Scientist: The target is the plasmid stabilization protein ParE, from Pseudomonadota: MVKPWRLTPLAEGNLADIAVWTVDGFGQAQAIHYRDALIARINALAAGVLPHPRPCSVLMQPRSSISRLTYFREGGHYIIMRETDELLEIIGFLHESSNLPDLLEALS

The starting design is a 93-residue minibinder: LSMEALKEFLFFLGAAKRIILKFKKAGKGSKKSKKAVKKMKKARQRFADAIKKAESDEKIKKLALEAYKVIKDFADEDDLKKLTDALEKFLAQ

Predicted complex (target, then binder):
């Protein structure tokens, strides 16, 4: 069985930002392709398929609040997640060029 | 927001952008065309912002219909069909 997943409101907003950005910058076909790639990655992560996401704690000094977060880079974005036995929760999509430690601290 | 709704949102944004750009080019920077372009861009952005901010379903639907109403009259036949189809499919989600 594949673990269910959901987007947080923050992640939904991030995805809408990505959608607008990709349509405006690359056109409709590329925007759909990129959306499909992000969703396919989330499905693979929920199914436990290799490669696995990495703990966010490897990016910065360990803190208890962020030790539960993982990340996976797909295309130009980091997918930020929190996983329990019952649910894969998508916390956000952060652009690859962002200062990931600073943004992760703000999320925690 | 379902993944199918997001897909139709992308189609709507794409169609709206094409309509705005074609109208802007045809108007060659006239005062009247600049005003219409600004109104269309604003309506398109307000709909997009509602999605980005995870506004209520009711507010999102209202802004989608407002963007459609503002933009549809400036579309050629092909772009109008695409804009309309995307809106209908989005609202059906």
């Amino acid at each position: 069985m594949v673990k269910p997943w959901r987007l947080t409101p923050l992640a939904e907003g991030n995805l809408a930002d990505i959608a607008v950005w990709t349509v405006d910058g690359f056109g409709q076909a590329q925007a759909i392709h990129y959306r499909d790639a992000l969703i396919a990655r989330i499905n693979a992560l929920a199914a436990g398929v290799l490669p696995h996401p990495r703990p966010c704690s490897v990016l910065m000094q360990p803190r208890s609040s962020i030790s539960r977060l993982t990340y996976f880079r797909e295309g130009g974005h980091y997918i930020i997640m929190r996983e329990t036995d019952e649910l894969l929760e998508i916390i956000g999509f952060l652009h690859e060029s962002s200062n990931l430690p600073d943004l992760l601290e703000a999320l925690s | 927001l379902s993944m199918e709704a997001l897909k139709e949102f992308l189609f709507f944004l794409g169609a709206a952008k094409r309509i705005i750009l074609k109208f802007k080019k045809a108007g060659k920077g006239s005062k009247k065309s600049k005003k219409a372009v600004k109104k269309m861009k604003k309506a398109r952005q307000r709909f997009a912002d509602a999605i980005k901010k995870a506004e209520s379903d009711e507010k999102i639907k209202k802004l989608a219909l407002e963007a459609y109403k503002v933009i549809k009259d400036f579309a050629d036949e092909d772009d109008l069909k695409k804009l309309t189809d995307a809106l209908e499919k989005f609202l059906a989600q």

How does it sit?

Colleague: All structures and outcomes here are computed predictions, with nothing measured in an assay. The binder lies mainly against ParE's helices. On its first helix, Met3 reaches the target's strand residues Trp5 and Leu7, while binder Leu6, Phe9, Leu10, Phe11 and Leu13 cover a surface that includes the target's Leu15, Ala19, Val20 and Ile32. From its second helix, Arg44 and Lys52 form salt bridges with target Asp24 and Asp17, respectively.

Scientist: What does Phe11His + Ala54Glu do to the binder?

Colleague: Phe11 rests against target Gln28 and Ile32, and Ala54, in a loop, grazes target Pro9. The variant ranks lower and has no reliable pose. Histidine may cover Ile32 less well than phenylalanine, but the two mutations cannot be judged separately.

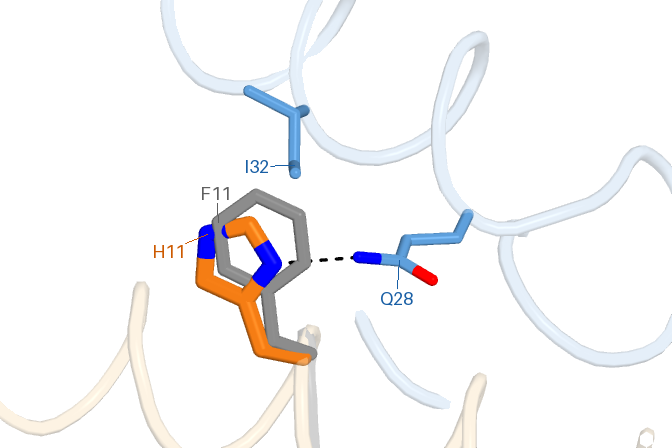
Phe11His beside target Gln28 and Ile32, with the old side chain gray, the new one orange and target residues blue. Each close-up shows one of several predicted models, with close polar atoms joined by dashes; a bond that most other predictions lack is treated as absent in the text.

Scientist: And Lys52Glu?

Colleague: Lys52 lies along target Ala16 and Val20 while pairing with Asp17. Predicted affinity decreases. The binder's placement becomes uncertain, plausibly because an attraction to Asp17 turns into a repulsion.

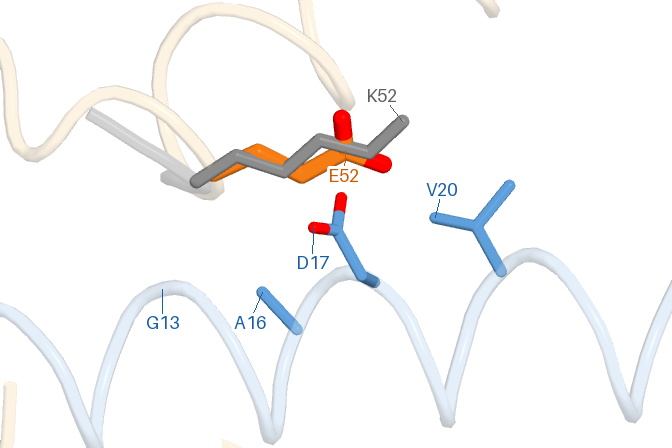
Lys52Glu with target Gly13, Ala16, Asp17 and Val20.

Scientist: What about Met3Gln?

Colleague: Met3 nestles among target Trp5, Leu7, Leu15 and Ile39, with a backbone hydrogen bond to Arg35. This variant is predicted to bind more weakly, so the starting design remains the current lead. No dependable pose emerges. Glutamine is about as long as methionine, but its polar amide probably suits these hydrophobic neighbors poorly.

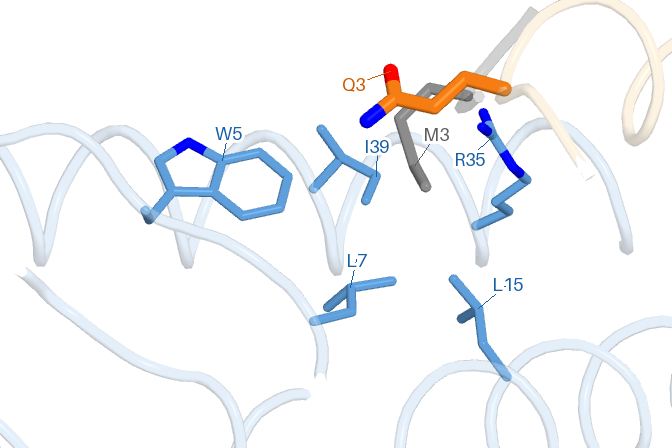
Met3Gln among target Trp5, Leu7, Leu15, Arg35 and Ile39.

Scientist: How does Ile51Ala fare?

Colleague: Ile51, on the second helix, presses against target Ala16. The variant ranks far higher and becomes the current lead. Ala51 only brushes target Glu12, Gly13 and Ala16, but contacts appear elsewhere: binder Lys7 with target Arg35, binder Phe9 with target Ala16, and binder Ala54 more fully with target Pro9. The bulky isoleucine likely props the proteins apart, whereas alanine lets them settle together.

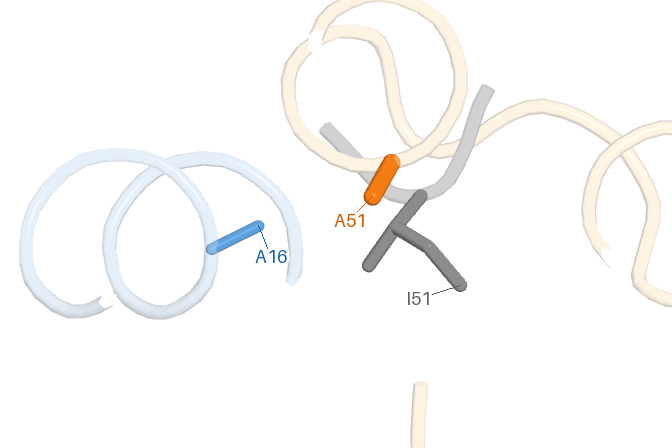
Ile51Ala opposite target Ala16.

Scientist: With Ala51 in place, what does Lys7Thr do?

Colleague: Lys7, on the first helix, leans on target Arg35. Predicted affinity decreases sharply, and the binder cannot be placed with confidence. Threonine may be too short to lie along the arginine, and it is also less favorable in a helix.

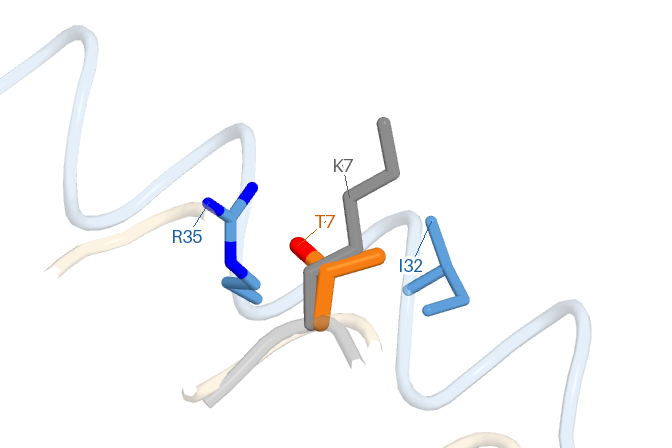
Lys7Thr, laid onto the earlier design's pose, near target Ile32 and Arg35.

Scientist: And Lys52His?

Colleague: Lys52 still touches target Ala16 and Val20 and bridges to Asp17. The variant ranks far worse. There is no trustworthy pose to inspect, but histidine, shorter and mostly uncharged at neutral pH, is unlikely to sustain that salt bridge.

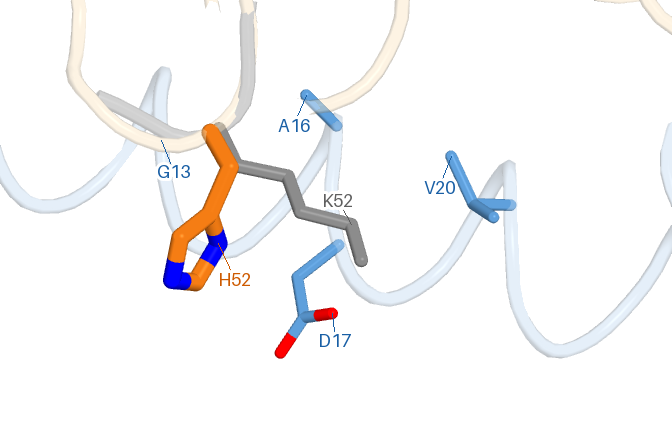
Lys52His, laid onto the earlier design's pose, with target Ala16, Asp17 and Val20.

Scientist: What happens with Arg44Lys?

Colleague: Arg44 pairs with target Asp24. The mutation is expected to reduce affinity greatly. Yet Lys44 keeps the salt bridge, while binder Lys17 loses its own bridge to Asp24 and gains a hydrogen bond to the backbone of target Val23. These shifts do not clearly explain so large a drop.

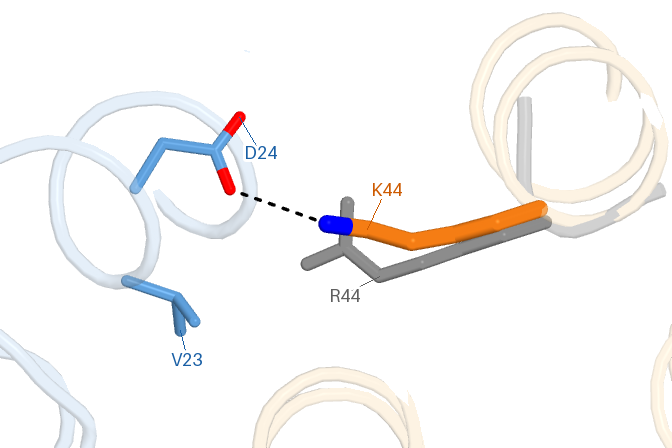
Arg44Lys beside target Val23 and Asp24.

Scientist: How about Glu4Gln + Phe9Ile?

Colleague: On the first helix, Glu4 skims target Arg35, and Phe9 covers target Ala16, Ala19 and Val20. The pair ranks far lower. Neither new side chain holds a consistent contact, and their neighbors rearrange, with binder Met3 leaving target Trp5 and settling against Arg35. Losing the broad aromatic ring is the likelier cause, though neither mutation is tested alone.

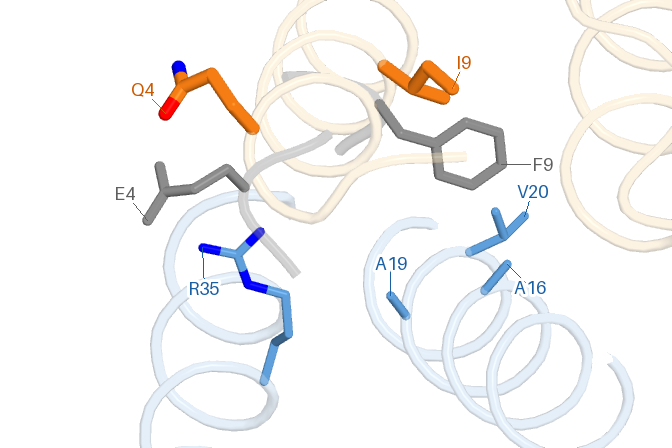
Glu4Gln + Phe9Ile with target Ala16, Ala19, Val20 and Arg35.

Scientist: And Met3Leu + Glu4Lys?

Colleague: Met3 occupies the patch formed by target Trp5, Leu7, Leu15 and Ile39, while Glu4 hardly reaches target Arg35. Predicted affinity is about unchanged, and the pair is not kept. Leu3 retains those partners except Leu15, Lys4 has no lasting contact, and binder Lys7 slips off Arg35. Leucine seems a reasonable hydrophobic substitute, although opposing effects could cancel.

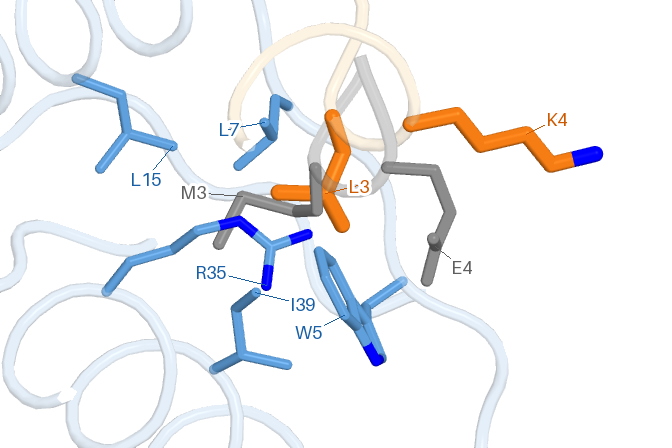
Met3Leu + Glu4Lys with target Trp5, Leu7, Leu15, Arg35 and Ile39.

Scientist: What does Lys52Trp do?

Colleague: It replaces the lysine that spans target Ala16 and Val20 and pairs with Asp17. The variant is predicted to bind much more weakly. Its pose is unresolved, but the large neutral ring cannot form a salt bridge and may also crowd the target helix.

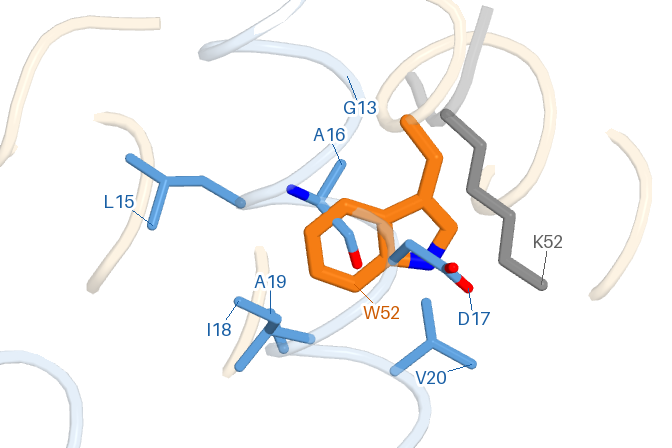
Lys52Trp, laid onto the earlier design's pose, near target Ala16, Asp17 and Val20.

Scientist: What about Leu1Met + Met3Ile?

Colleague: Leu1, at the binder's tip, makes a backbone hydrogen bond with target Glu12, and Met3 sits in the patch around target Trp5. This variant ranks better and becomes the current lead. Met1 keeps the hydrogen bond. Ile3 holds target Trp5 and Ile39 and the backbone bond to Arg35, but gives up target Leu7 and Leu15, and binder Lys17 loses its salt bridge to target Asp24. The contacts offer no clear reason for the gain, and neither mutation can take the credit alone.

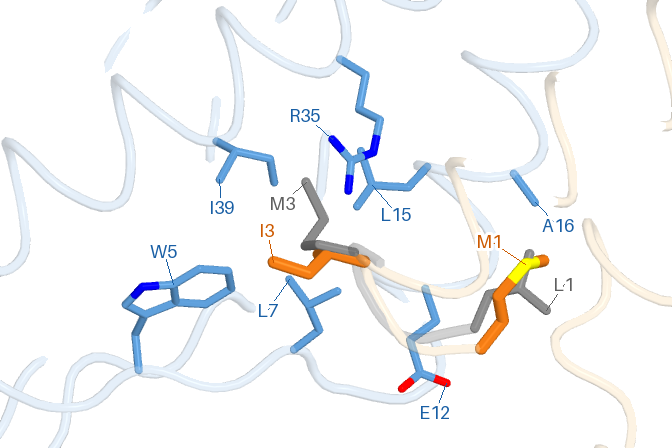
Leu1Met + Met3Ile with target Trp5, Leu7, Glu12, Leu15, Arg35 and Ile39.

Scientist: On that background, how does Lys52Leu fare?

Colleague: Lys52 now touches target Val20 and Asp17, with its salt bridge intact. The variant ranks far lower and yields no convincing pose. Leucine could in principle cover the valine, which suggests that hydrophobic contact cannot replace the charge.

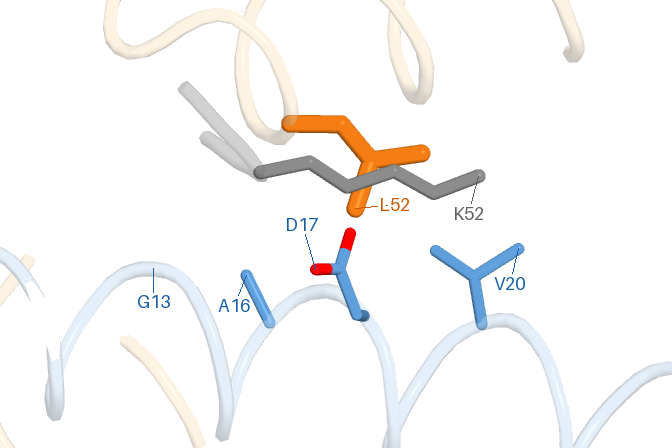
Lys52Leu with target Gly13, Ala16, Asp17 and Val20.

Scientist: And Leu10Tyr + Phe11Tyr?

Colleague: Leu10 lies among target Ala19, Val23, Ala31, Ile32 and Arg35, and Phe11 meets target Gln28 and Ile32. The variant ranks about the same, so the current lead stays. Both tyrosines keep those partners. Binder Ile3 gains target Leu7 but loses its backbone bond to Arg35, and binder Leu13 reaches target Ala19. This surface apparently has room for the larger side chains, without net benefit.

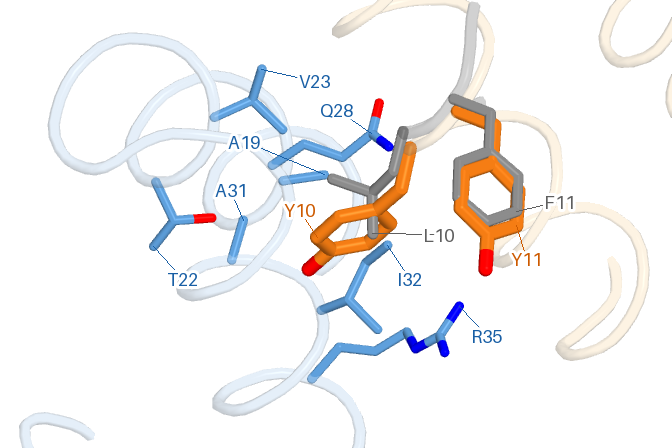
Leu10Tyr + Phe11Tyr with target Ala19, Val23, Gln28, Ala31, Ile32 and Arg35.

Scientist: What happens with Lys17Gly?

Colleague: Lys17, on the first helix, rests against target Asp24 and hydrogen bonds to its backbone. The mutation is expected to reduce affinity. Gly17 makes no persistent contact, so the cost probably comes from the missing side chain, perhaps along with glycine's tendency to loosen helices.

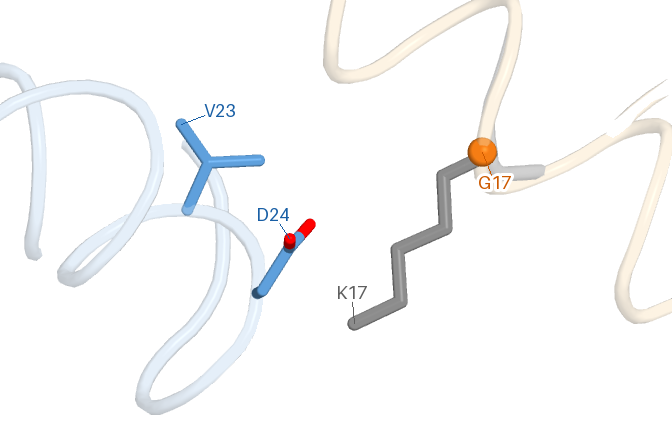
Lys17Gly near target Val23 and Asp24.

Scientist: How about Leu10Ile?

Colleague: Leu10 is surrounded by target Ala19, Val23, Ala31, Ile32 and Arg35. The variant is predicted to bind more tightly and becomes the current lead. Ile10 keeps those neighbors and adds target Gln28, while binder Lys7 picks up target Ile32. Branching closer to the backbone may fit this hollow more snugly at the same size.

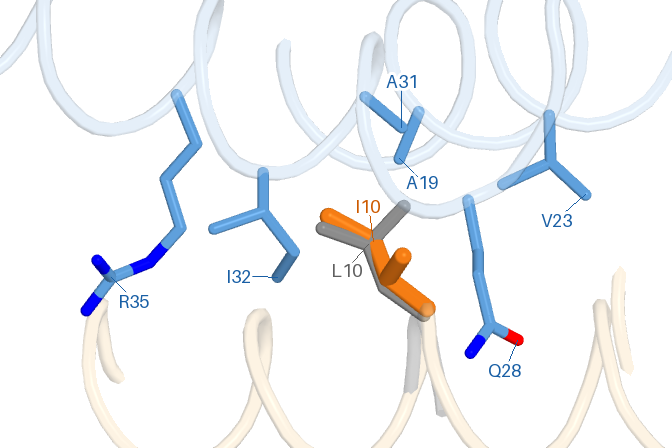
Leu10Ile among target Ala19, Val23, Gln28, Ala31, Ile32 and Arg35.

Scientist: And Phe9Tyr?

Colleague: Phe9 lies across target Ala16, Ala19 and Val20. The variant ranks worse. The binder adopts a different pose, in which Tyr9 touches and hydrogen bonds to target Glu12. Burying a hydroxyl on the nonpolar patch is probably costly, and the new bond does not seem to compensate.

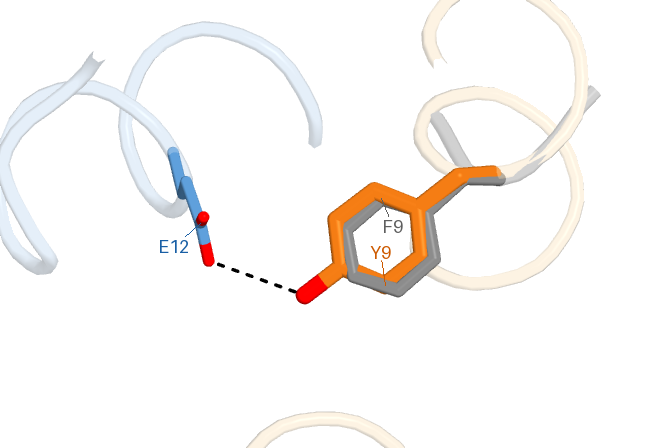
Phe9Tyr beside target Glu12, with the old binder laid onto the new pose.

Scientist: What does Arg44Asn do?

Colleague: Arg44 still bridges to target Asp24. Predicted affinity holds roughly steady, and the mutation is not carried forward. Asn44 has no stable target contact, but binder Leu13 now meets target Val23, and binder Lys17 hydrogen bonds to that valine's backbone. The salt bridge thus appears dispensable here. Why lysine fares so much worse is unclear, though it is assessed on an earlier lead.

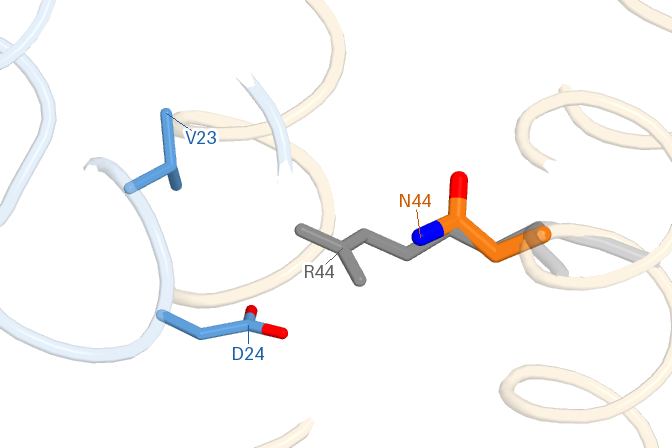
Arg44Asn beside target Val23 and Asp24.

Scientist: Which design ranks best overall?

Colleague: The one carrying Leu1Met + Met3Ile + Leu10Ile + Ile51Ala, which ranks far higher than the start and has a confidently predicted interface. Its sequence is: MSIEALKEFIFFLGAAKRIILKFKKAGKGSKKSKKAVKKMKKARQRFADAAKKAESDEKIKKLALEAYKVIKDFADEDDLKKLTDALEKFLAQ

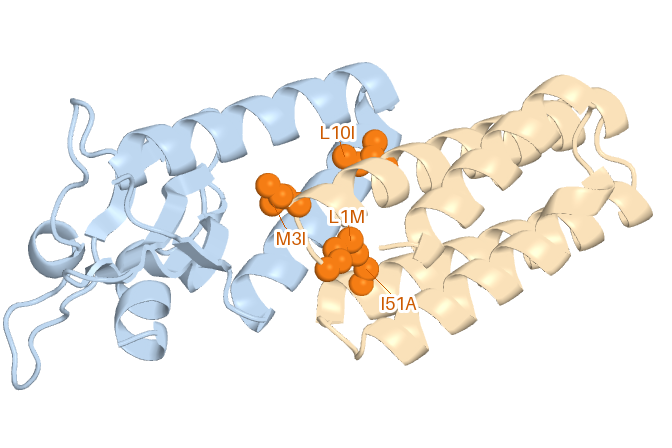
The whole final complex, with the target pale blue, the binder pale orange and side chains that differ from the start as orange spheres.

Scientist: So what does ParE want from a binder?

Colleague: The predictions favor a hydrophobic face on the first helix. Binder position 3 suits a nonpolar side chain against target Trp5 and Ile39, position 9 suits phenylalanine over target Ala16, Ala19 and Val20, and position 10 prefers isoleucine to leucine between target Val23 and Ile32. On the second helix, a small residue at 51, facing target Ala16, gives the largest predicted gain.

Around that core, they favor lysine at 52 to pair with target Asp17, at 7 to lie along target Arg35, and at 17 to reach the backbone of target Asp24. Position 44 accepts arginine or asparagine, though lysine ranks poorly. The predictions argue against bulk at 51, polar groups at 3 or 9, shortening the lysines at 7 or 17, and neutral or acidic replacements at 52.